The surface this antibody covers on FPV093, a probable FAD-linked sulfhydryl oxidase from fowlpox virus, is mostly helical. It has a patch of aromatic side chains, polar and charged residues nearby, and a stretch of loop carrying a proline and a glutamate.

Target sequence: MDPRYWGSSFWIVIFIIITKFKHDIETCKRHLYNICKALPCAECKDHALQAIQKNNIMSSNDINYIYFFFISLYNNLVFNPERCIDIKKVKKLI

Starting antibody Fv: VH: QVQLVQSGAEVKKPGASVKVSCKAFGYTFTDYIIHWVRQAPGQGLEWVGWINPNSGGTNYAQKFQGRVTMTRDTSISTAYMELSRLRSDDTAVYYCARIGRRRRAFGIWGQGTMVTVSS VL: DIQMTQSPSSVSASVGDRVTIACRASESIFDFLNWYQQRPGKAPQLLIYAADNLASGVPSRFSGSGSGTDFTLTINSLQPEDFATYYCQQTVSYPLTFGGGTKLEIK

Every structure and every change in binding described here is predicted, and none has been measured. H: and L: mark the antibody's heavy and light chains, numbered sequentially along each chain, and residues without a prefix belong to the target. Each mutant is made from and compared with the template, the best design so far.

Does a mutant with N to K at position H:54 and R to H at position H:102 at least equal the template?

Result: Yes, it is predicted to match it. H:102 trades its salt bridge with E43 for a hydrogen bond and stops resting against C44, while H:54 has no lasting contact either way. That salt bridge seems dispensable. The template stays.

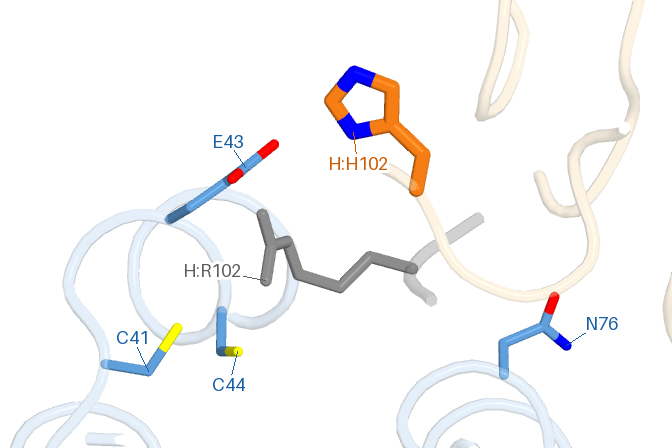
R to H at position H:102 near E43 and C44, with the old side chain gray, the new one orange and target residues blue. Each close-up shows one of several predicted models, with close polar atoms joined by dashes; the discussion ignores those that don't recur across predictions.

Is affinity gained or lost with I to Q at position H:99 and N to D at position L:53?

Result: Neither; predicted affinity is conserved. H:99 has no stable partner before or after, and L:53 only skims the surface near Q50, so its new charge goes unpaired. Neither mutation is kept.

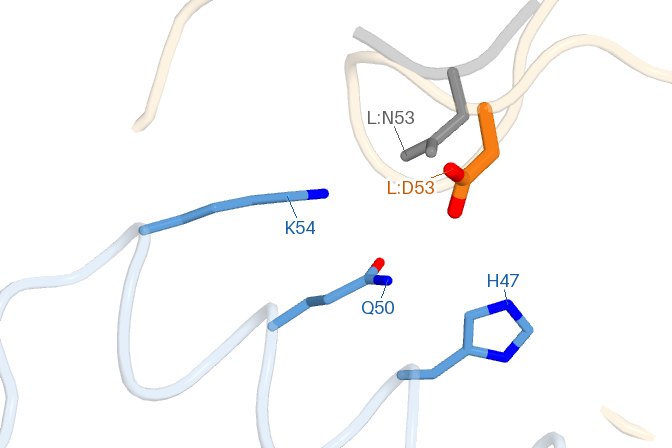
N to D at position L:53, with H47, Q50 and K54.

Is a mutant with D to N at position H:31 and G to E at position H:57 predicted to bind more strongly?

Result: No, it appears comparable. Neutralising H:31 turns its salt bridge with R4 into a hydrogen bond. H:E57 only grazes E82, as the glycine did, and H:S55 loses its hydrogen bond there. The template stands.

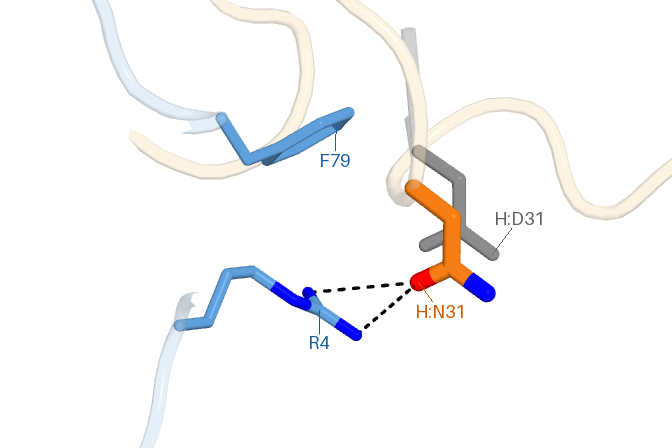
D to N at position H:31, with R4 and F79.

How do D to Q at position H:31 and R to E at position H:101 change affinity?

Result: They probably leave it unchanged, by prediction. The salt bridges from H:31 to R4 and from H:101 to D2 disappear, but H:101 also stops holding a positive charge near R4. The losses and the relief may cancel, and the template is retained.

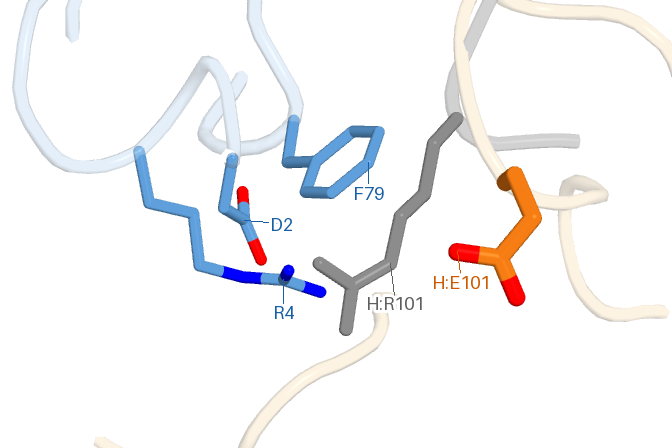
R to E at position H:101, with D2, R4 and F79.

Do R to K at position H:103 and R to Q at position H:104 favour binding or disfavour it?

Result: Neither, the prediction suggests. In the third heavy-chain loop, H:103 exchanges hydrogen bonds to H47 and N76 for a salt bridge with E43. H:104 lets go of N75 but still leans on N76. This loop seems to tolerate rearrangement, and the template stays.

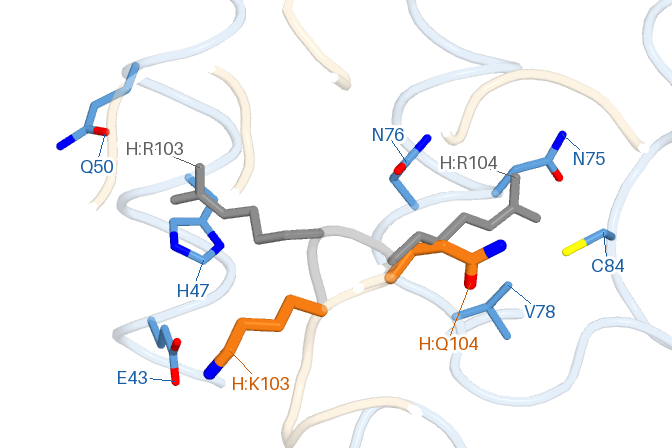
R to K at position H:103 and R to Q at position H:104, with E43, H47, N75 and N76.

Are F to L at position L:32 and A to E at position L:50 harmful or helpful?

Result: Helpful, according to the prediction. L:E50 keeps the backbone hydrogen bond to K54 and adds hydrogen bonds to H47 and N76, which alanine's methyl cannot make. The smaller L:L32 gives up close contact with S72, L73 and N76. The polar gains may outweigh that loss, though neither mutation is isolated. Both enter the template.

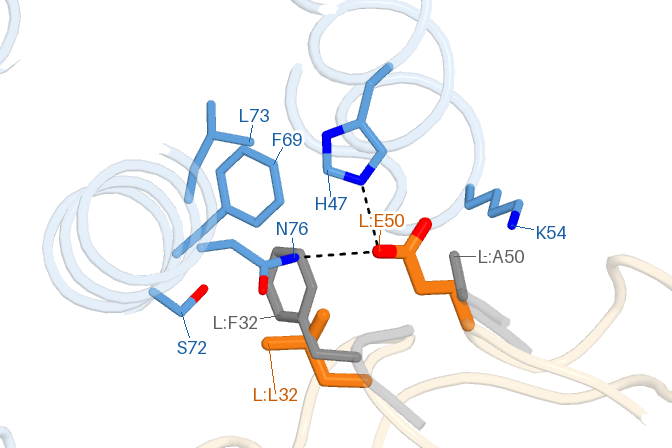
F to L at position L:32 and A to E at position L:50, with H47, K54, S72 and N76.

Does a mutant with R to H at position H:102 and E to A at position L:50 clear the bar the template sets?

Result: Yes, it matches it in computed binding. H:102 loses its hold on P3 and E43, and L:50 keeps only its backbone bond to K54. That these losses cost so little casts doubt on the glutamate's importance. The template is unchanged.

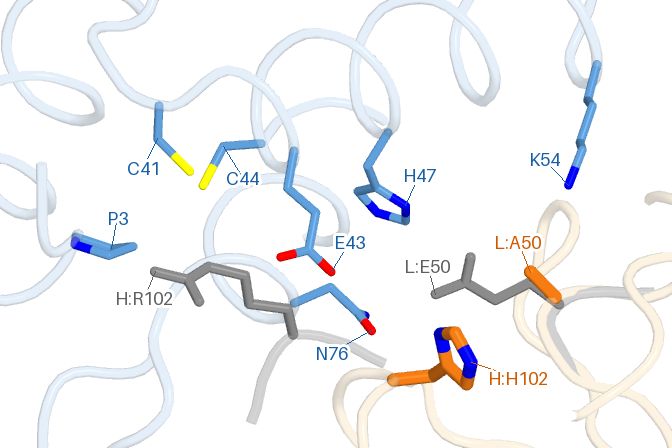
E to A at position L:50 and R to H at position H:102, with P3, E43, H47 and K54.

Does a mutant with Y to D at position H:32, R to G at position H:101 and E to A at position L:50 gain or lose affinity?

Result: It is predicted to lose affinity. H:Y32 brushed F79 and H:R101 lay against it, and their replacements largely abandon that ring. L:50 again loses H47 and N76. Since that reversion was tolerated before, the heavy-chain mutations are the likelier cause. None is kept.

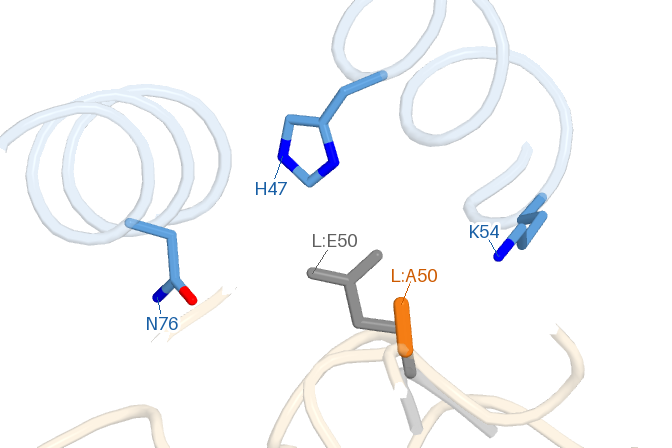
E to A at position L:50, with H47, K54 and N76.

Is stronger binding predicted for D to S at position L:31, N to D at position L:53 and V to N at position L:92?

Result: Yes, this mutant appears to bind more strongly. The salt bridge with K54 passes from L:31 to L:D53, while L:S31 preserves the hydrogen bonds to N55. L:92 swaps hydrophobic contact with I87 for a hydrogen bond to S72. L:D53 formed no such bridge earlier, so removing L:D31 may free K54 for it. All three mutations join the template.

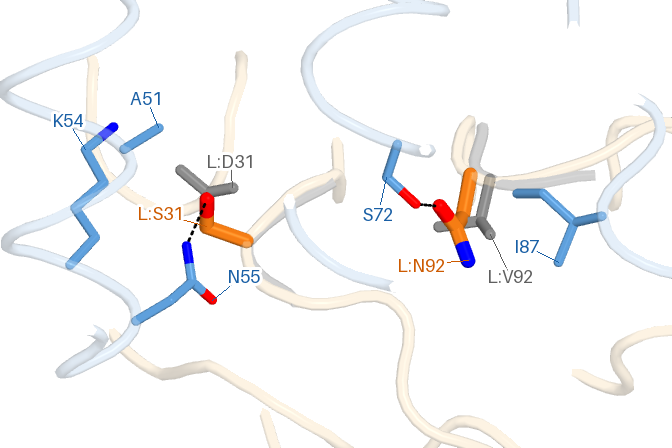
D to S at position L:31 and V to N at position L:92, with K54, N55, S72 and I87.

What do W to L at position H:50 and R to N at position H:103 do to affinity?

Result: They are expected to lower it. The broad tryptophan covers P81 and E82, whereas leucine reaches only P81. H:N103 also forfeits the salt bridge that arginine makes with E43 in this template. Either loss could matter, and the mutant is dropped.

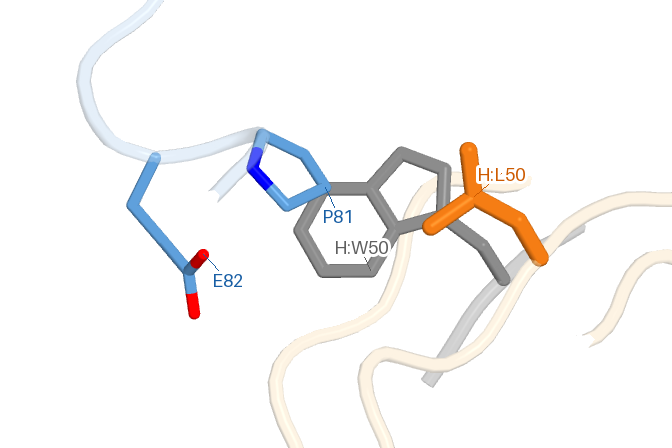
W to L at position H:50, with P81 and E82.

Is binding favoured or disfavoured by F to A at position L:30 and S to W at position L:31?

Result: Strongly disfavoured, in the prediction. L:F30 nestles among N55, Y65, F68, F69 and S72, and alanine leaves that largely aromatic patch behind. L:W31 finds other contacts, including F69 and L73, but loses serine's hydrogen bonds to N55, and the bridge from L:D53 to K54 breaks. Bulk next door apparently cannot replace the original fit. The template stays.

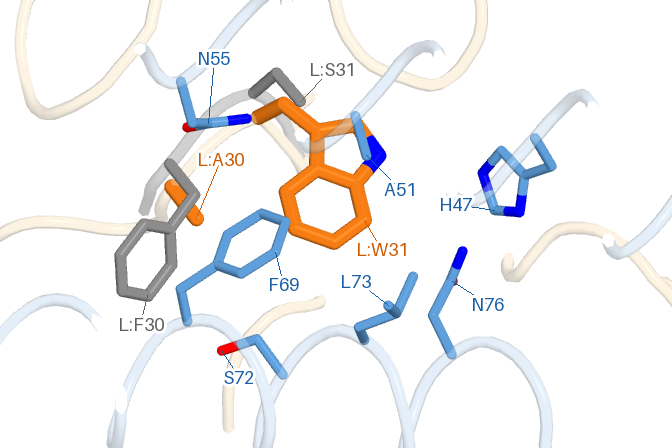
F to A at position L:30 and S to W at position L:31, with N55, F69, S72 and L73.

Do W to M at position H:50 and G to R at position H:57 help or harm?

Result: They appear to harm computed binding. Methionine, like leucine, holds P81 but misses E82. H:R57 lies against E82 without forming a salt bridge. Both mutants lacking the tryptophan fare worse, which suggests that its ring matters. This one is also set aside.

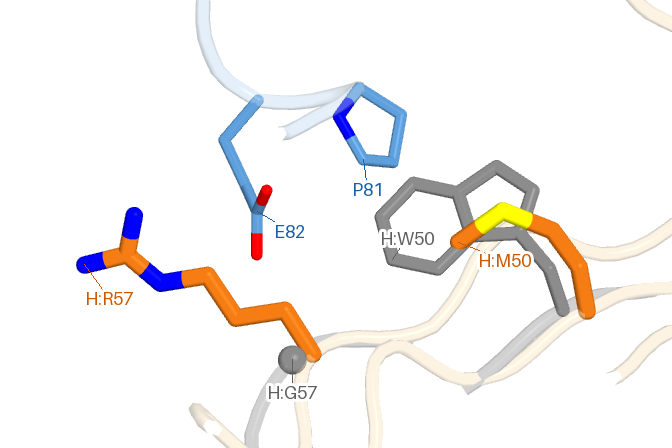
W to M at position H:50 and G to R at position H:57, with P81 and E82.

Is a mutant with R to H at position H:102 and L to F at position L:32 at least as good as the template?

Result: Yes, and it is predicted to surpass it slightly. H:H102 settles against P3, E43 and C44, hydrogen bonding to E43 in place of the salt bridge. The restored L:F32 spans F69, S72, L73 and N76, where leucine met only N76. Fuller packing at either site could explain the edge. Both are carried forward.

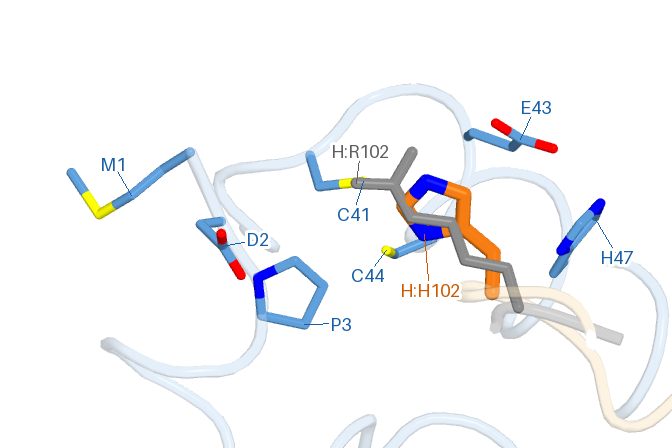
R to H at position H:102, with P3, E43 and C44.

Does affinity rise or fall with R to L at position H:104, E to Q at position L:50 and S to H at position L:93?

Result: Neither; modelled affinity holds. H:104 moves from N75 and N76 to F79, L:Q50 adds a hydrogen bond to the backbone of H47, and L:H93 rests on I87 and K88, where serine only grazed I87. The new contacts bring no net gain, and the template remains.

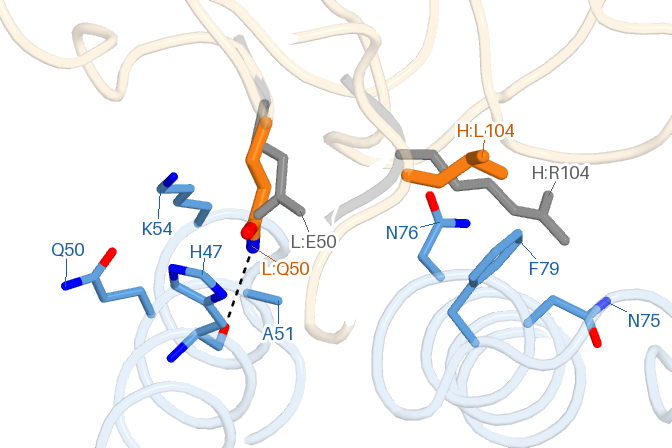
E to Q at position L:50 and R to L at position H:104, with H47, N75, N76 and F79.

Are I to Q at position H:99 and I to V at position L:29 predicted to strengthen binding?

Result: Yes, they appear to. H:99, previously without a stable partner, now sits against V78, while L:29 makes no lasting contact in either form. The same glutamine brought no gain in an earlier pairing, so the contacts explain this only partly. Both mutations enter the template.

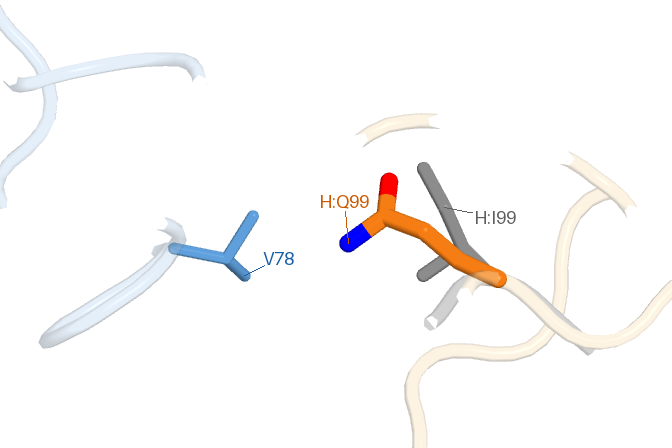
I to Q at position H:99, with V78.

How does affinity respond to S to T at position L:31 and N to W at position L:92?

Result: It is predicted to fall. Threonine preserves the bonds to N55, and tryptophan keeps a hydrogen bond to S72 while adding contact with I87. However, L:F30 loses S72 and H:Q99 loses V78. The extra bulk may disturb the wider fit, since the mutated residues show no loss themselves. Neither is kept.

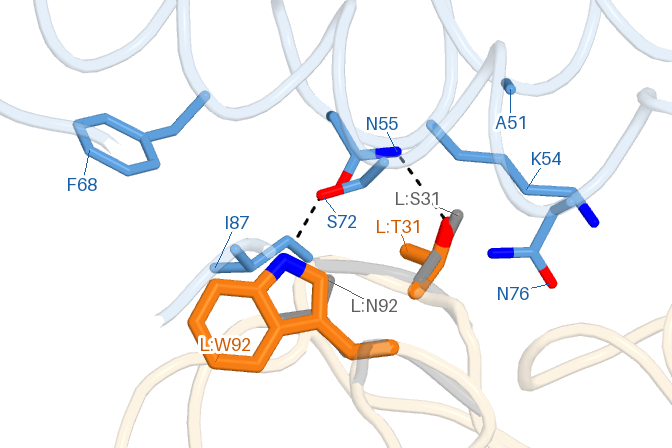
S to T at position L:31 and N to W at position L:92, with N55, S72 and I87.

Do R to N at position H:103 and F to Y at position L:32 work for binding or against it?

Result: Neither, as modelled. H:103 loosens its contact with H47, while L:Y32 gains a hydrogen bond to H47 and gives up F69. L:E50 loses its own bond to H47, so that target residue seems mainly to change partners. The template stands.

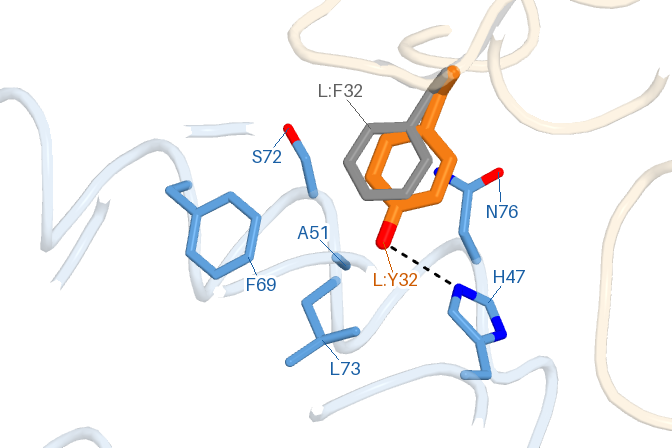
F to Y at position L:32, with H47, F69, S72 and N76.

Is it harmful or helpful to combine I to V at position H:33, N to K at position H:54 and E to A at position L:50?

Result: Neither, by prediction. Valine still reaches P81, H:K54 brings a positive charge near R4, and L:A50 loses H47 but retains the backbone bond to K54. A regained salt bridge from H:D31 to R4 may offset the costs. The template is retained.

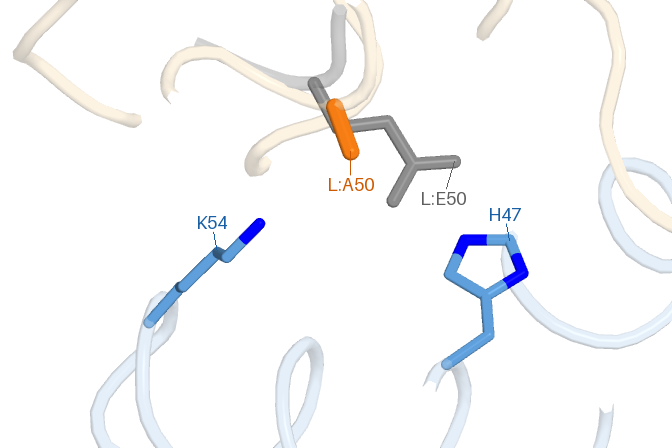
E to A at position L:50, with H47 and K54.

Does a mutant with H to R at position H:102 and N to V at position L:92 measure up to the template?

Result: Yes, it is expected to match it. Arginine covers P3, E43 and C44 as histidine did, and adds a salt bridge with D2. Valine replaces the hydrogen bond to S72 with packing against S72 and I87. Both sites seem to accept either residue, and the template stays.

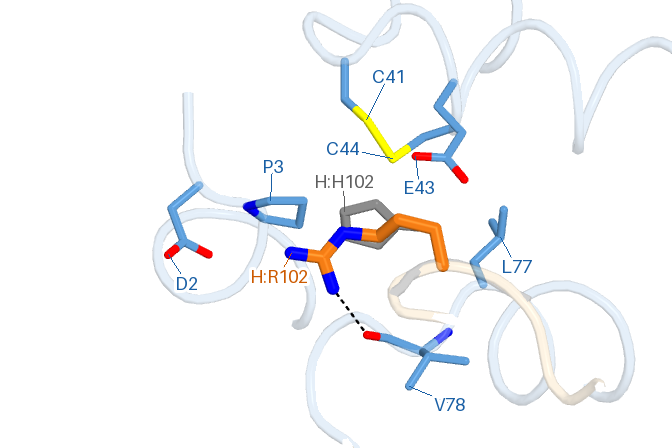
H to R at position H:102, with D2, P3, E43 and C44.

The best design overall carries H:Q99, H:H102, L:V29, L:S31, L:E50, L:D53 and L:N92, and is predicted to bind far better than the starting antibody.

Final sequence: VH: QVQLVQSGAEVKKPGASVKVSCKAFGYTFTDYIIHWVRQAPGQGLEWVGWINPNSGGTNYAQKFQGRVTMTRDTSISTAYMELSRLRSDDTAVYYCARQGRHRRAFGIWGQGTMVTVSS VL: DIQMTQSPSSVSASVGDRVTIACRASESVFSFLNWYQQRPGKAPQLLIYEADDLASGVPSRFSGSGSGTDFTLTINSLQPEDFATYYCQQTNSYPLTFGGGTKLEIK

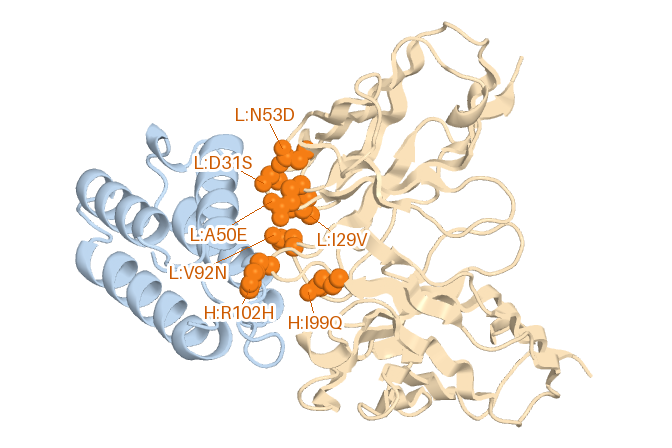
The final complex, with the target pale blue, the binder pale orange and side chains that differ from the start as orange spheres.

What does this target want from a binder? Because the mutations came in groups, the role of any one position is an inference. The predictions favour aromatic anchors: phenylalanine at L:30 against Y65, F68 and F69, and tryptophan at H:50 across P81 and E82. An aromatic ring at L:32 also fits over S72, L73 and N76, although leucine is tolerated. Around these, they favour a small hydrogen-bonding residue at L:31 for N55, acidic residues at L:52 and L:53 for K54 and, together with L:V29, glutamine at H:99 beside V78.

There is more freedom at L:50 and from H:102 to H:104, and an extra salt bridge to D2 or R4 is no reliable route to stronger predicted binding. The predictions argue against shrinking L:F30 or H:W50, stripping H:32 and H:101 of their large side chains together, and adding bulk at L:31 and L:92.